Interviewer: The target is a DUF1904 family protein from Bacillota: MPQLIFKGVKREDTIELSSKLPEKLSEMTGTPIDYFTIERPMTEYFSNGKEFEMYPLIEVIQFDRGLSLEKKMAELIQTEVKNLGYSECEVYFTHVSEDDYYE

The starting antibody Fv, numbered sequentially along each chain, is: VH: QVQLVQSGAEVKKPGASVKVSCKASGYTDNYLIIEWVRQAPRQGLEWMGEILAQVDWLRLNQKFKDRVTMTRDTSTSTVYMELSSLRSEDTAVYYCARSEPYEPFAYWGQGTLVTVSS VL: DIVMTQTPLSLSVTPGQPASISCRSSQSLQKSRGKALLYWYLHKPGQPPQLLIYEASNRASGVPDRFSGSGSGTDFTLKISRVEAEDVGVYYCMQDPQDPYTFGGGTKVEIK

Predicted structure:
């Protein structure tokens, strides 16, 4: 179920991340690789009356996996994004309760 | 049933490098996080870093990042830790350990004594 | 780095008697989700270290119920309700929340 939402990342870079990140996160978490989804929203960013290119801001939507594991997931994501040439990468987690998830 | 078997003891001179191996057996799932920890005489345990055994990812203690290299051989389920520019204070027992996703350092290897002496 | 301080440095215990080991961290190990990421390990003579307690108070699989962990914030305790000969070794605490992982200096437990 982990959903990774890549805000502020170029389309080509998101495609490349989709071939690498699920394998690494799957090994790190023990989660089947098929459970990972990667999304790039089509969003516009504005500051100070102008459009601008957002820095990478990655949202991970999942069940709560605990602070220790989520810290490691964030570091992995940040490293892989920065390896593509981005100077910054911020990651945050949004937790879904199992009671709110229907499959 | 997870067993970690390390290479044998080594004696090195200052300035040399040492490469310690850690072979995993009894592993039956996708996740295998291998940690490296050392213990100098009369001192506590010190974490050096971790490596994923199957995919290209590692994380190092900043204290060691300029001297430690960690590598893997997926065909033999073996990981390696190499410490360069050895000093006498690097004399220690070096352990590998497997972390589970929620239980760090769950299984440990037998340890490898590295002695650095002039 | 978070400094982990264990007391005492050694214990000599009569078999069947309780033992208590303290671990203090230089920063709180308590996290916003109510968990303390504090772990206890036992290094028996001639054996690899083994995990005893995870997340401050949970016994690892196969660990006898005479071992218990407690505490929060910066102060944690491992208790052995009745020490047995097989409990001899060095006990370590370890923190996870902050890189690098750091261990306490160890507490040696002996039978007298």
């Amino acid at each position: 179920m982990p959903q990774l939402i890549f805000k502020g990342v170029k389309r080509e870079d998101t495609i490349e991340l989709s071939s690498k990140l699920p394998e690494k996160l799957s090994e790190m978490t023990g989660t089947p690789i098929d459970y990972f989804t990667i999304e790039r929203p089509m969003t516009e960013y504005f500051s100070n009356g102008k459009e601008f290119e957002m820095y990478p801001l990655i949202e991970v939507i999942q069940f709560d996996r605990g602070l220790s594991l989520e810290k490691k997931m964030a570091e992995l994501i940040q490293t892989e994004v920065k390896n593509l040439g981005y100077s910054e990468c911020e990651v945050y987690f949004t937790h879904v309760s199992e009671d709110d998830y229907y499959e | 049933q997870v067993q970690l078997v390390q290479s044998g003891a080594e004696v090195k001179k200052p300035g040399a490098s040492v490469k310690v191996s850690c072979k995993a057996s009894g592993y039956t799932d996708n996740y295998l996080i291998i940690e490296w920890v050392r213990q100098a005489p009369r001192q506590g345990l010190e974490w050096m870093g971790e490596i994923l055994a199957q995919v290209d990812w590692l994380r190092l203690n900043q204290k060691f990042k300029d001297r430690v290299t960690m590598t893997r051989d997926t065909s033999t389920s073996t990981v390696y830790m190499e410490l360069s520019s050895l000093r006498s204070e690097d004399t220690a027992v070096y352990y590998c350990a497997r972390s589970e996703p929620y239980e760090p350092f769950a299984y440990w290897g037998q340890g490898t004594l590295v002695t650095v002496s002039s | 780095d978070i400094v982990m301080t264990q007391t005492p440095l050694s214990l000599s215990v009569t078999p069947g008697q309780p033992a208590s080991i303290s671990c203090r961290s230089s920063q709180s190990l308590q996290k916003s989700r109510g968990k303390a990421l504090l772990y206890w390990y036992l290094h028996k003579p001639g054996q690899p270290p083994q995990l005893l307690i995870y997340e401050a108070s949970n016994r690892a699989s196969g660990v006898p119920d005479r071992f218990s962990g407690s505490g929060s914030g910066t102060d944690f305790t491992l208790k052995i309700s009745r020490v047995e000969a097989e409990d001899v070794g060095v006990y370590y605490c370890m923190q996870d929340p902050q890189d690098p992982y750091t261990f306490g200096g160890g507490t040696k437990v002996e039978i007298k």

All structures and binding effects here are computed predictions, not laboratory measurements.

What does VH Y31V/L32N/P101D do?

Designer: VH Y31 rests against target E27 and G30, VH L32 grazes target E27, and VH P101 brushes target M28, T29 and L69. The mutant outperforms the start in silico and becomes the running best. VH V31 contacts target L69, VH N32 hydrogen-bonds to the target backbone at E27 and M28, and VH D101 forms a salt bridge with target R65. These polar pairings probably outweigh the backbone bonds that VH A53 and V55 lose to target E27.

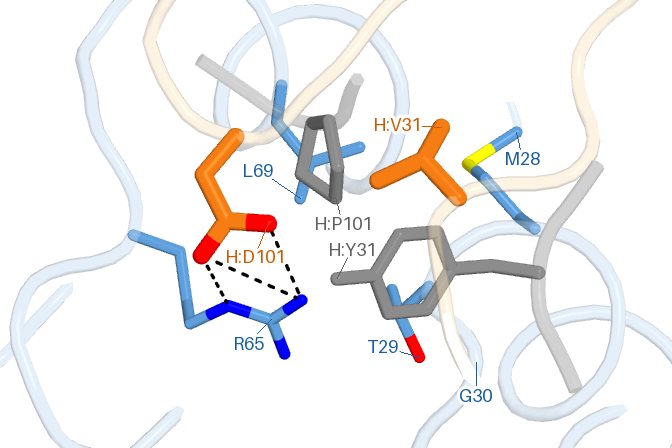
VH Y31V/P101D near target M28, T29, G30, R65 and L69, with old side chains overlaid in gray, new ones orange and the target blue. Here and below, any dashes link polar atoms that lie close in one sampled model; the text counts only contacts that most of the models share.

Interviewer: What about VL K35R/L37F?

Designer: Both old residues lie against target L67, and VL K35 pairs with target D64. The change is predicted to be beneficial and is kept. Those contacts persist, VL F37 also reaches target K71, and VH Y102 gains a backbone bond to target R65. The broader ring may cover this helix better, though the mutations are not separated here.

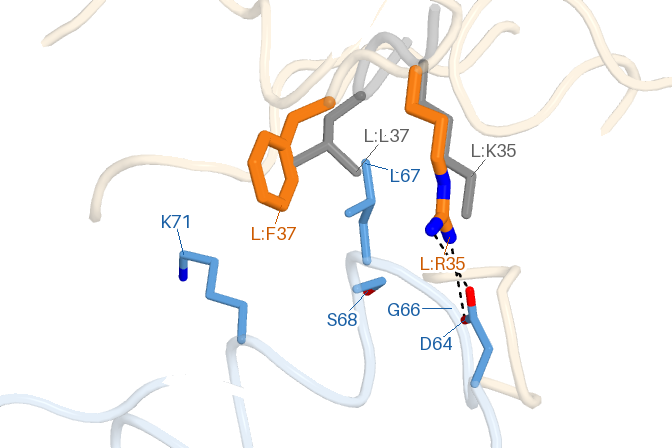
VL K35R/L37F beside target D64, G66, L67, S68 and K71.

Interviewer: And VH A53N with VL A36M/P97Y?

Designer: The old residues only skim target E27, L67 and K71, respectively. This mutant badly underperforms the running best in silico. No reliable pose emerges, so crowding by the larger side chains is only a guess.

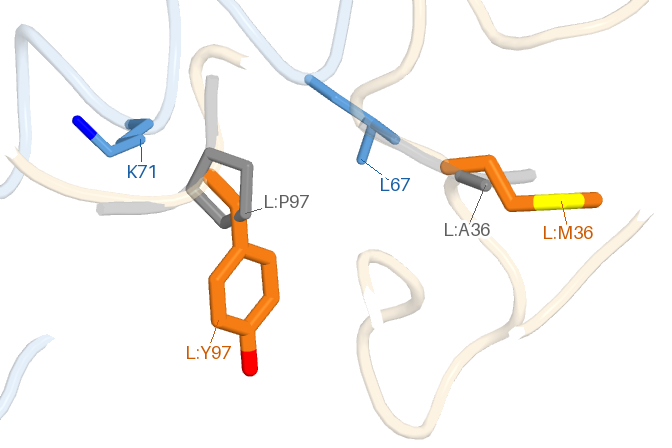
VL A36M/P97Y overlaid on the earlier pose, near target L67 and K71.

Interviewer: How does VL K31H/P97L fare?

Designer: VL K31 leans on target L67, and VL P97 hardly meets target K71. The pair is predicted to be highly advantageous and is carried forward. VL H31 stays on target L67, VL L97 makes a backbone hydrogen bond to target K71, and VH W57 gains contact with target K72 and E75. Replacing proline may let the loop settle, but histidine could contribute too.

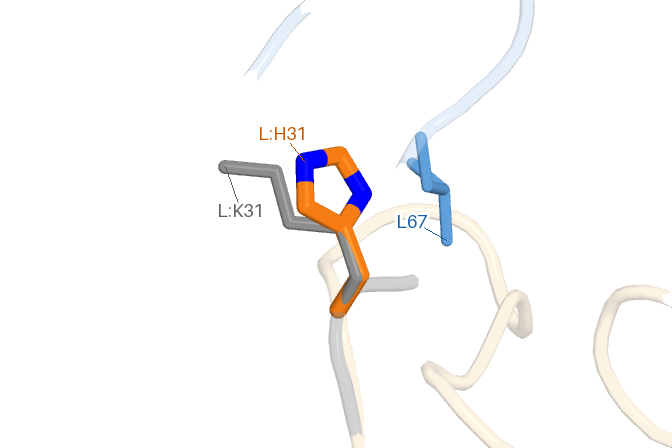
VL K31H beside target L67.

Interviewer: What happens with VH N30G and VL A36S?

Designer: VH N30 grazes target T29 and G30, and VL A36 grazes target L67. The mutations are predicted to be neutral and are not kept. Both new residues remain peripheral, so presumably little is at stake.

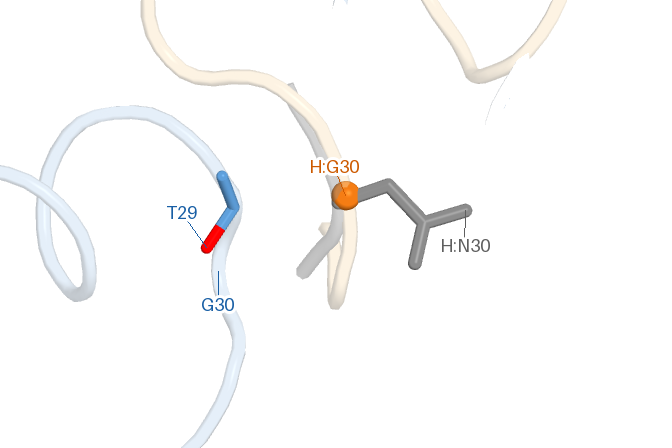
VH N30G beside target T29 and G30.

Interviewer: And VH N30Y with VL E55R?

Designer: VH N30 sits at that same edge, while VL E55 contacts target L67 and hydrogen-bonds to its backbone. The combination is predicted to be severely damaging. There is no dependable pose to explain it, although reversing the charge at VL 55 could disrupt that bond.

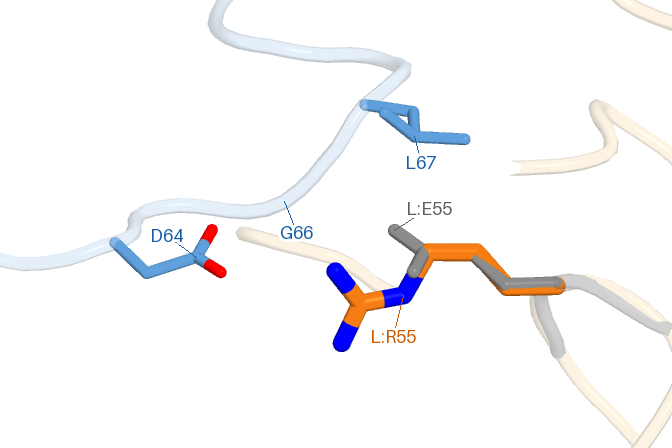
VL E55R overlaid on the earlier pose, near target D64, G66 and L67.

Interviewer: What of VH D29T with VL R35W?

Designer: VH D29 brushes target T29 and G30, while VL R35 pairs with target D64 and touches L67. These mutations are expected to hurt. VH T29 has no consistent contact, and VL W35 keeps target L67 but loses the salt bridge. The missing positive charge is the likelier cause.

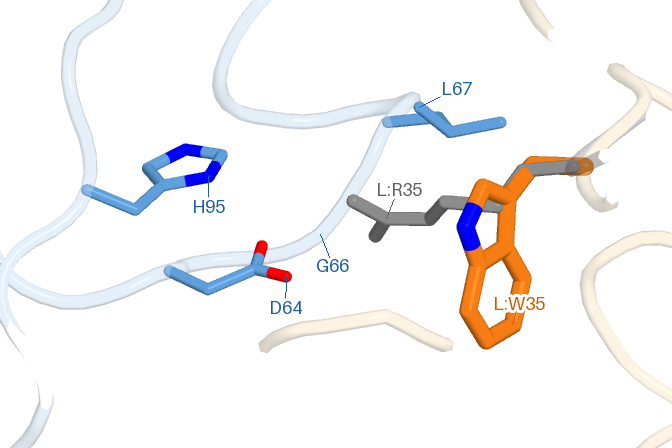
VL R35W among target D64, G66, L67 and H95.

Interviewer: How about VH L52Y/P104L?

Designer: VH L52 lies against target E27 and M28, and VH P104 against target S68. The mutant underperforms in silico by a wide margin. VH Y52 retains only target M28, and VH L104 stays on target S68. Meanwhile VH I33 leaves target M28, and VH Y102 loses its bonds to the target backbone at D64 and R65. Extra bulk may displace these neighbors.

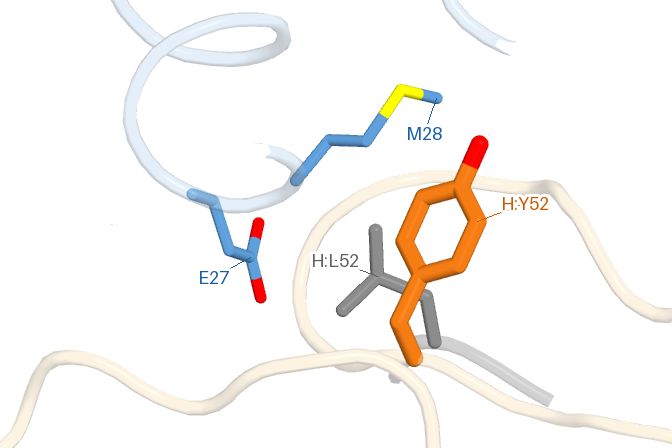
VH L52Y beside target E27 and M28.

Interviewer: What comes of VH E50D/V55W with VL R33S/Y39R?

Designer: VH E50 pairs with target K72, and VH V55 contacts target K24 and E27. VL R33 has no stable partner, and VL Y39 skims target L67 and S68. The set is predicted to be very harmful. Yet VH D50 keeps the salt bridge, VH W55 adds target E23, VL S33 brushes target L67, and VL R39 hydrogen-bonds to target S68. VH D101 and Y102 lose some contact with target R65, but the contacts do not clearly explain so large a drop.

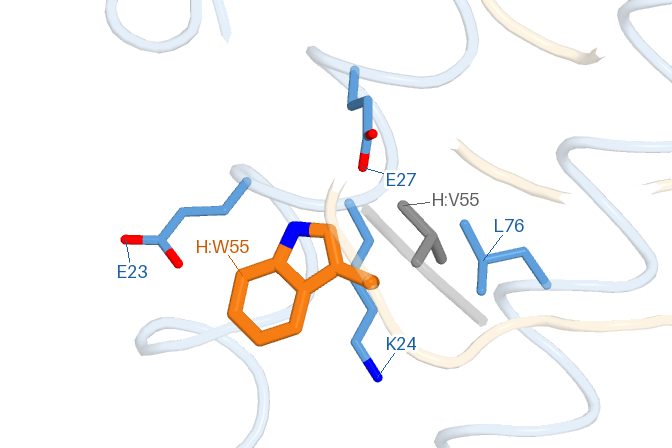
VH V55W among target E23, K24, E27 and L76.

Interviewer: And VH N30H/Q54N with VL Y101W?

Designer: VH N30 is peripheral, VH Q54 rests on target E27, and VL Y101 on target K72. The mutations are predicted to be tolerated, leaving the running best unchanged. Each replacement keeps the same partners, suggesting some latitude in size.

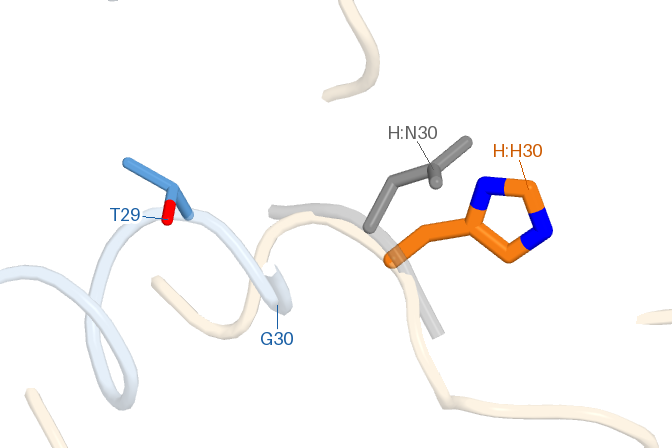
VH N30H beside target T29 and G30.

Interviewer: What about VH N30G/Y102K with VL A36S/L97D?

Designer: VH Y102 lies along target D64, R65 and G66, bonding to that loop's backbone. VL L97 has its backbone bond to target K71, and the other two are marginal. This set is predicted to be harmless but is not adopted. VH K102 trades its hydrogen bond to target D64 for a salt bridge, and VL D97 adds one with target K71. The cost of shedding water from these charges may cancel any gain.

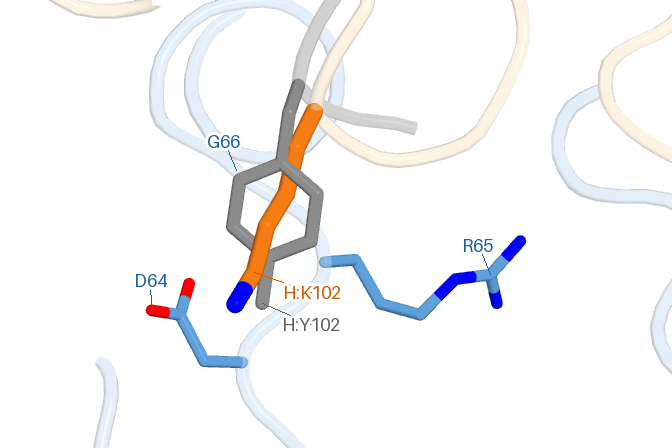
VH Y102K beside target D64, R65 and G66.

Interviewer: How does VH N30K/P104S with VL E55M do?

Designer: VH N30 grazes target T29 and G30, VH P104 touches target S68, and VL E55 bonds to the backbone of target L67. The change is expected to hurt greatly. The pose is too uncertain to interpret, though methionine cannot replace glutamate's hydrogen bonding, and serine may loosen the loop.

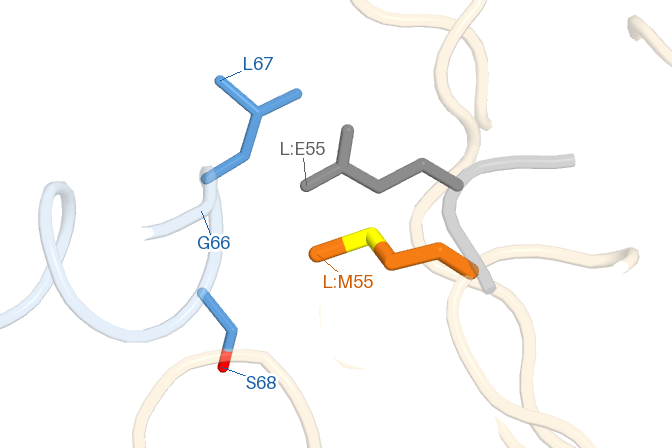
VL E55M near target G66, L67 and S68.

Interviewer: And VH D29N/Y102K?

Designer: VH D29 skims target T29 and G30, and VH Y102 lines the target's D64 loop. The pair is predicted to be neutral, so the running best stands. VH N29 just reaches target G30, while VH K102 again pairs with target D64 and keeps the backbone bond to R65. Lysine appears to be an adequate substitute.

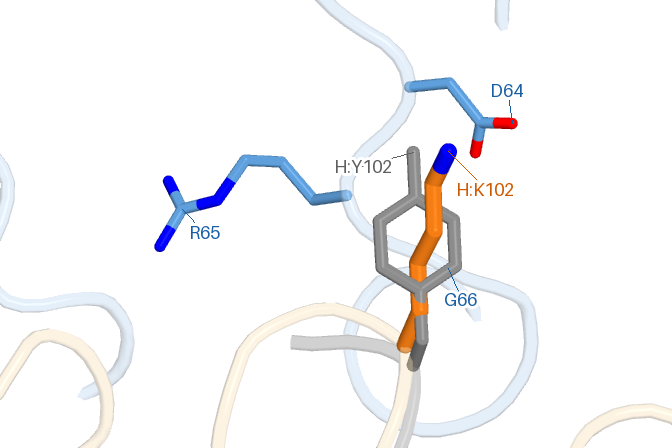
VH Y102K with target D64, R65 and G66.

Interviewer: What if VH Y102K comes with VL F37L?

Designer: VH Y102 lines that same loop, and VL F37 spans target L67 and K71. This mutant underperforms in silico. VL L37 loses target K71, VH K102 makes no salt bridge, and VH W57 leaves target K72, E75 and L76. Since VH Y102K is tolerated in other combinations, losing the phenylalanine is the likelier cause.

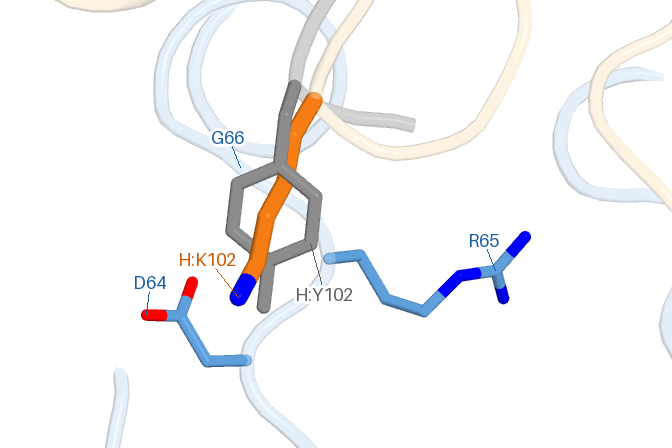
VH Y102K near target D64, R65 and G66.

Interviewer: What does VH N30D/N32P/D101S with VL D96K do?

Designer: VH N30 is marginal, but VH N32 bonds to the target backbone at E27 and M28, VH D101 pairs with target R65, and VL D96 hydrogen-bonds to target S68. The set is predicted to be strongly deleterious. No trustworthy pose results, plausibly because several polar anchors vanish together.

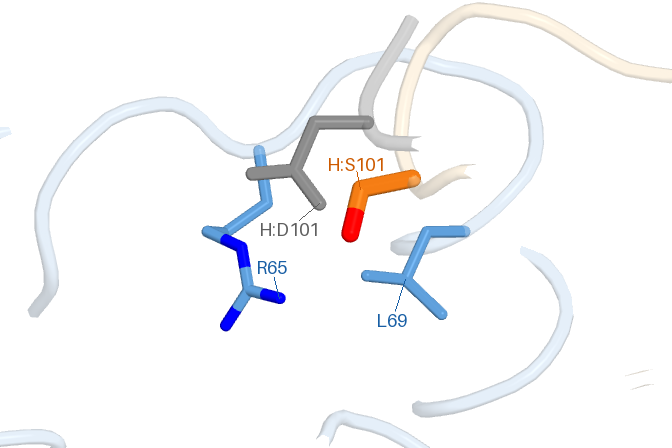
VH D101S overlaid on the earlier pose, near target R65 and L69.

Interviewer: And VH Q54K/D101R with VL Y101R?

Designer: The old residues meet target E27, R65 and K72, respectively. The mutant underperforms heavily in silico. The antibody sits differently, with VH K54 on target E98, VH R101 pairing with target D64 and E70, and VL R101 lacking a steady partner. Positive charge facing target R65 and K72 probably disfavors the earlier pose.

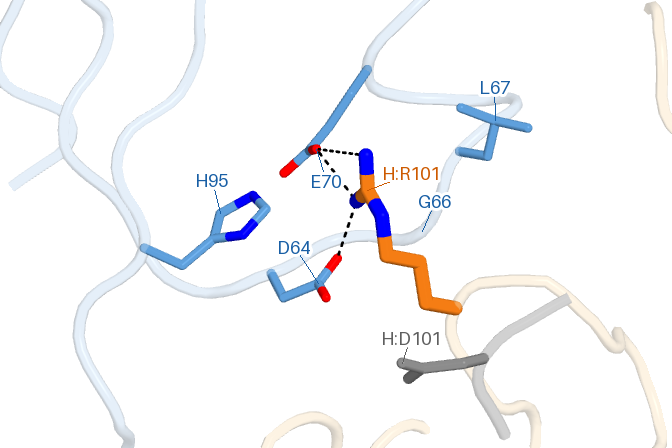
VH D101R near target D64, G66, L67, E70 and H95, with the old binder overlaid.

Interviewer: How about VH N30G/L52V/Q54Y/V55I?

Designer: VH N30 grazes target T29 and G30. The other three all touch target E27, with VH L52 also on target M28 and VH V55 on target K24. The mutations are predicted to be helpful and are kept. VH G30 stays peripheral, VH V52 retains only target M28, VH Y54 and I55 keep their partners, and VH D56 gains a salt bridge with target K24. The reshaped loop may fit this helix better, though no single mutation can take the credit.

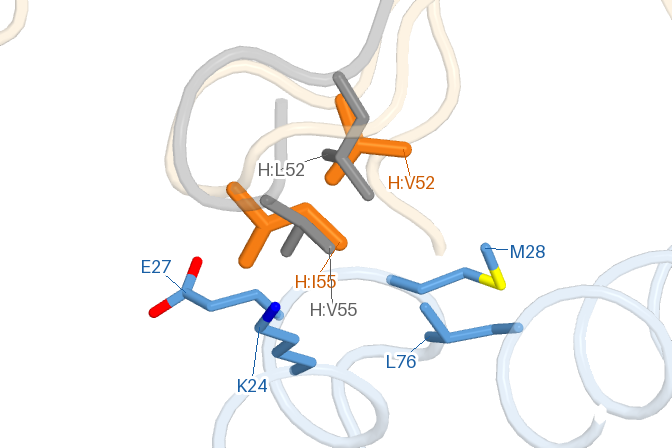
VH L52V/V55I beside target K24, E27, M28 and L76.

Interviewer: Which design is best overall?

Designer: That one, which far outperforms the start in silico. It carries VH N30G/Y31V/L32N/L52V/Q54Y/V55I/P101D and VL K31H/K35R/L37F/P97L: VH: QVQLVQSGAEVKKPGASVKVSCKASGYTDGVNIIEWVRQAPRQGLEWMGEIVAYIDWLRLNQKFKDRVTMTRDTSTSTVYMELSSLRSEDTAVYYCARSEDYEPFAYWGQGTLVTVSS VL: DIVMTQTPLSLSVTPGQPASISCRSSQSLQHSRGRAFLYWYLHKPGQPPQLLIYEASNRASGVPDRFSGSGSGTDFTLKISRVEAEDVGVYYCMQDLQDPYTFGGGTKVEIK

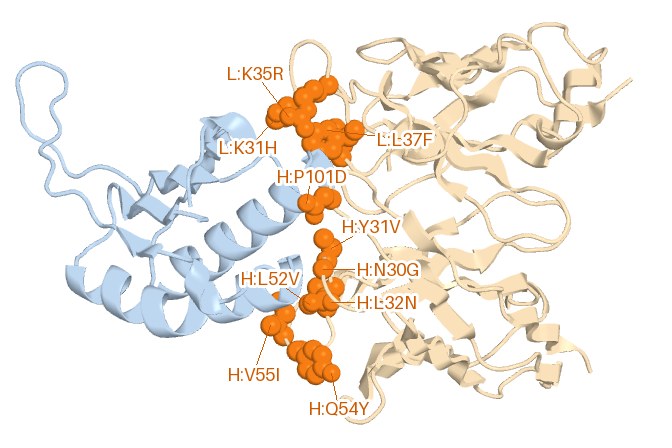
The final complex, with the target pale blue, the binder pale orange and side chains that differ from the start as orange spheres.

Interviewer: What does this target want from a binder?

Designer: The predictions favor matched charges: acidic VH E35 and E50 at target K72, VH D101 at target R65, VH D56 at target K24, and basic VL R35 at target D64. They also favor hydrogen bonds from VH N32, VH Y102 and VL E55 to the target backbone, and from VL D96 to target S68.

For packing, they favor aromatic VL F37 across target L67 and K71, and VH W57 across target M28, K72, E75 and L76. Compact VH V31, V52 and P104 suit target L69, M28 and S68, while VL H31 and L97 are favored as a pair at target L67 and K71.

VH 30 and 54 allow some variety, and VH 102 can accept lysine. The predictions argue against added bulk at VH 52 and 104 together, against replacing VL E55 or shrinking VL F37, and against positive charges facing target R65 and K72. Because the mutations come in groups, each single-position preference remains an inference.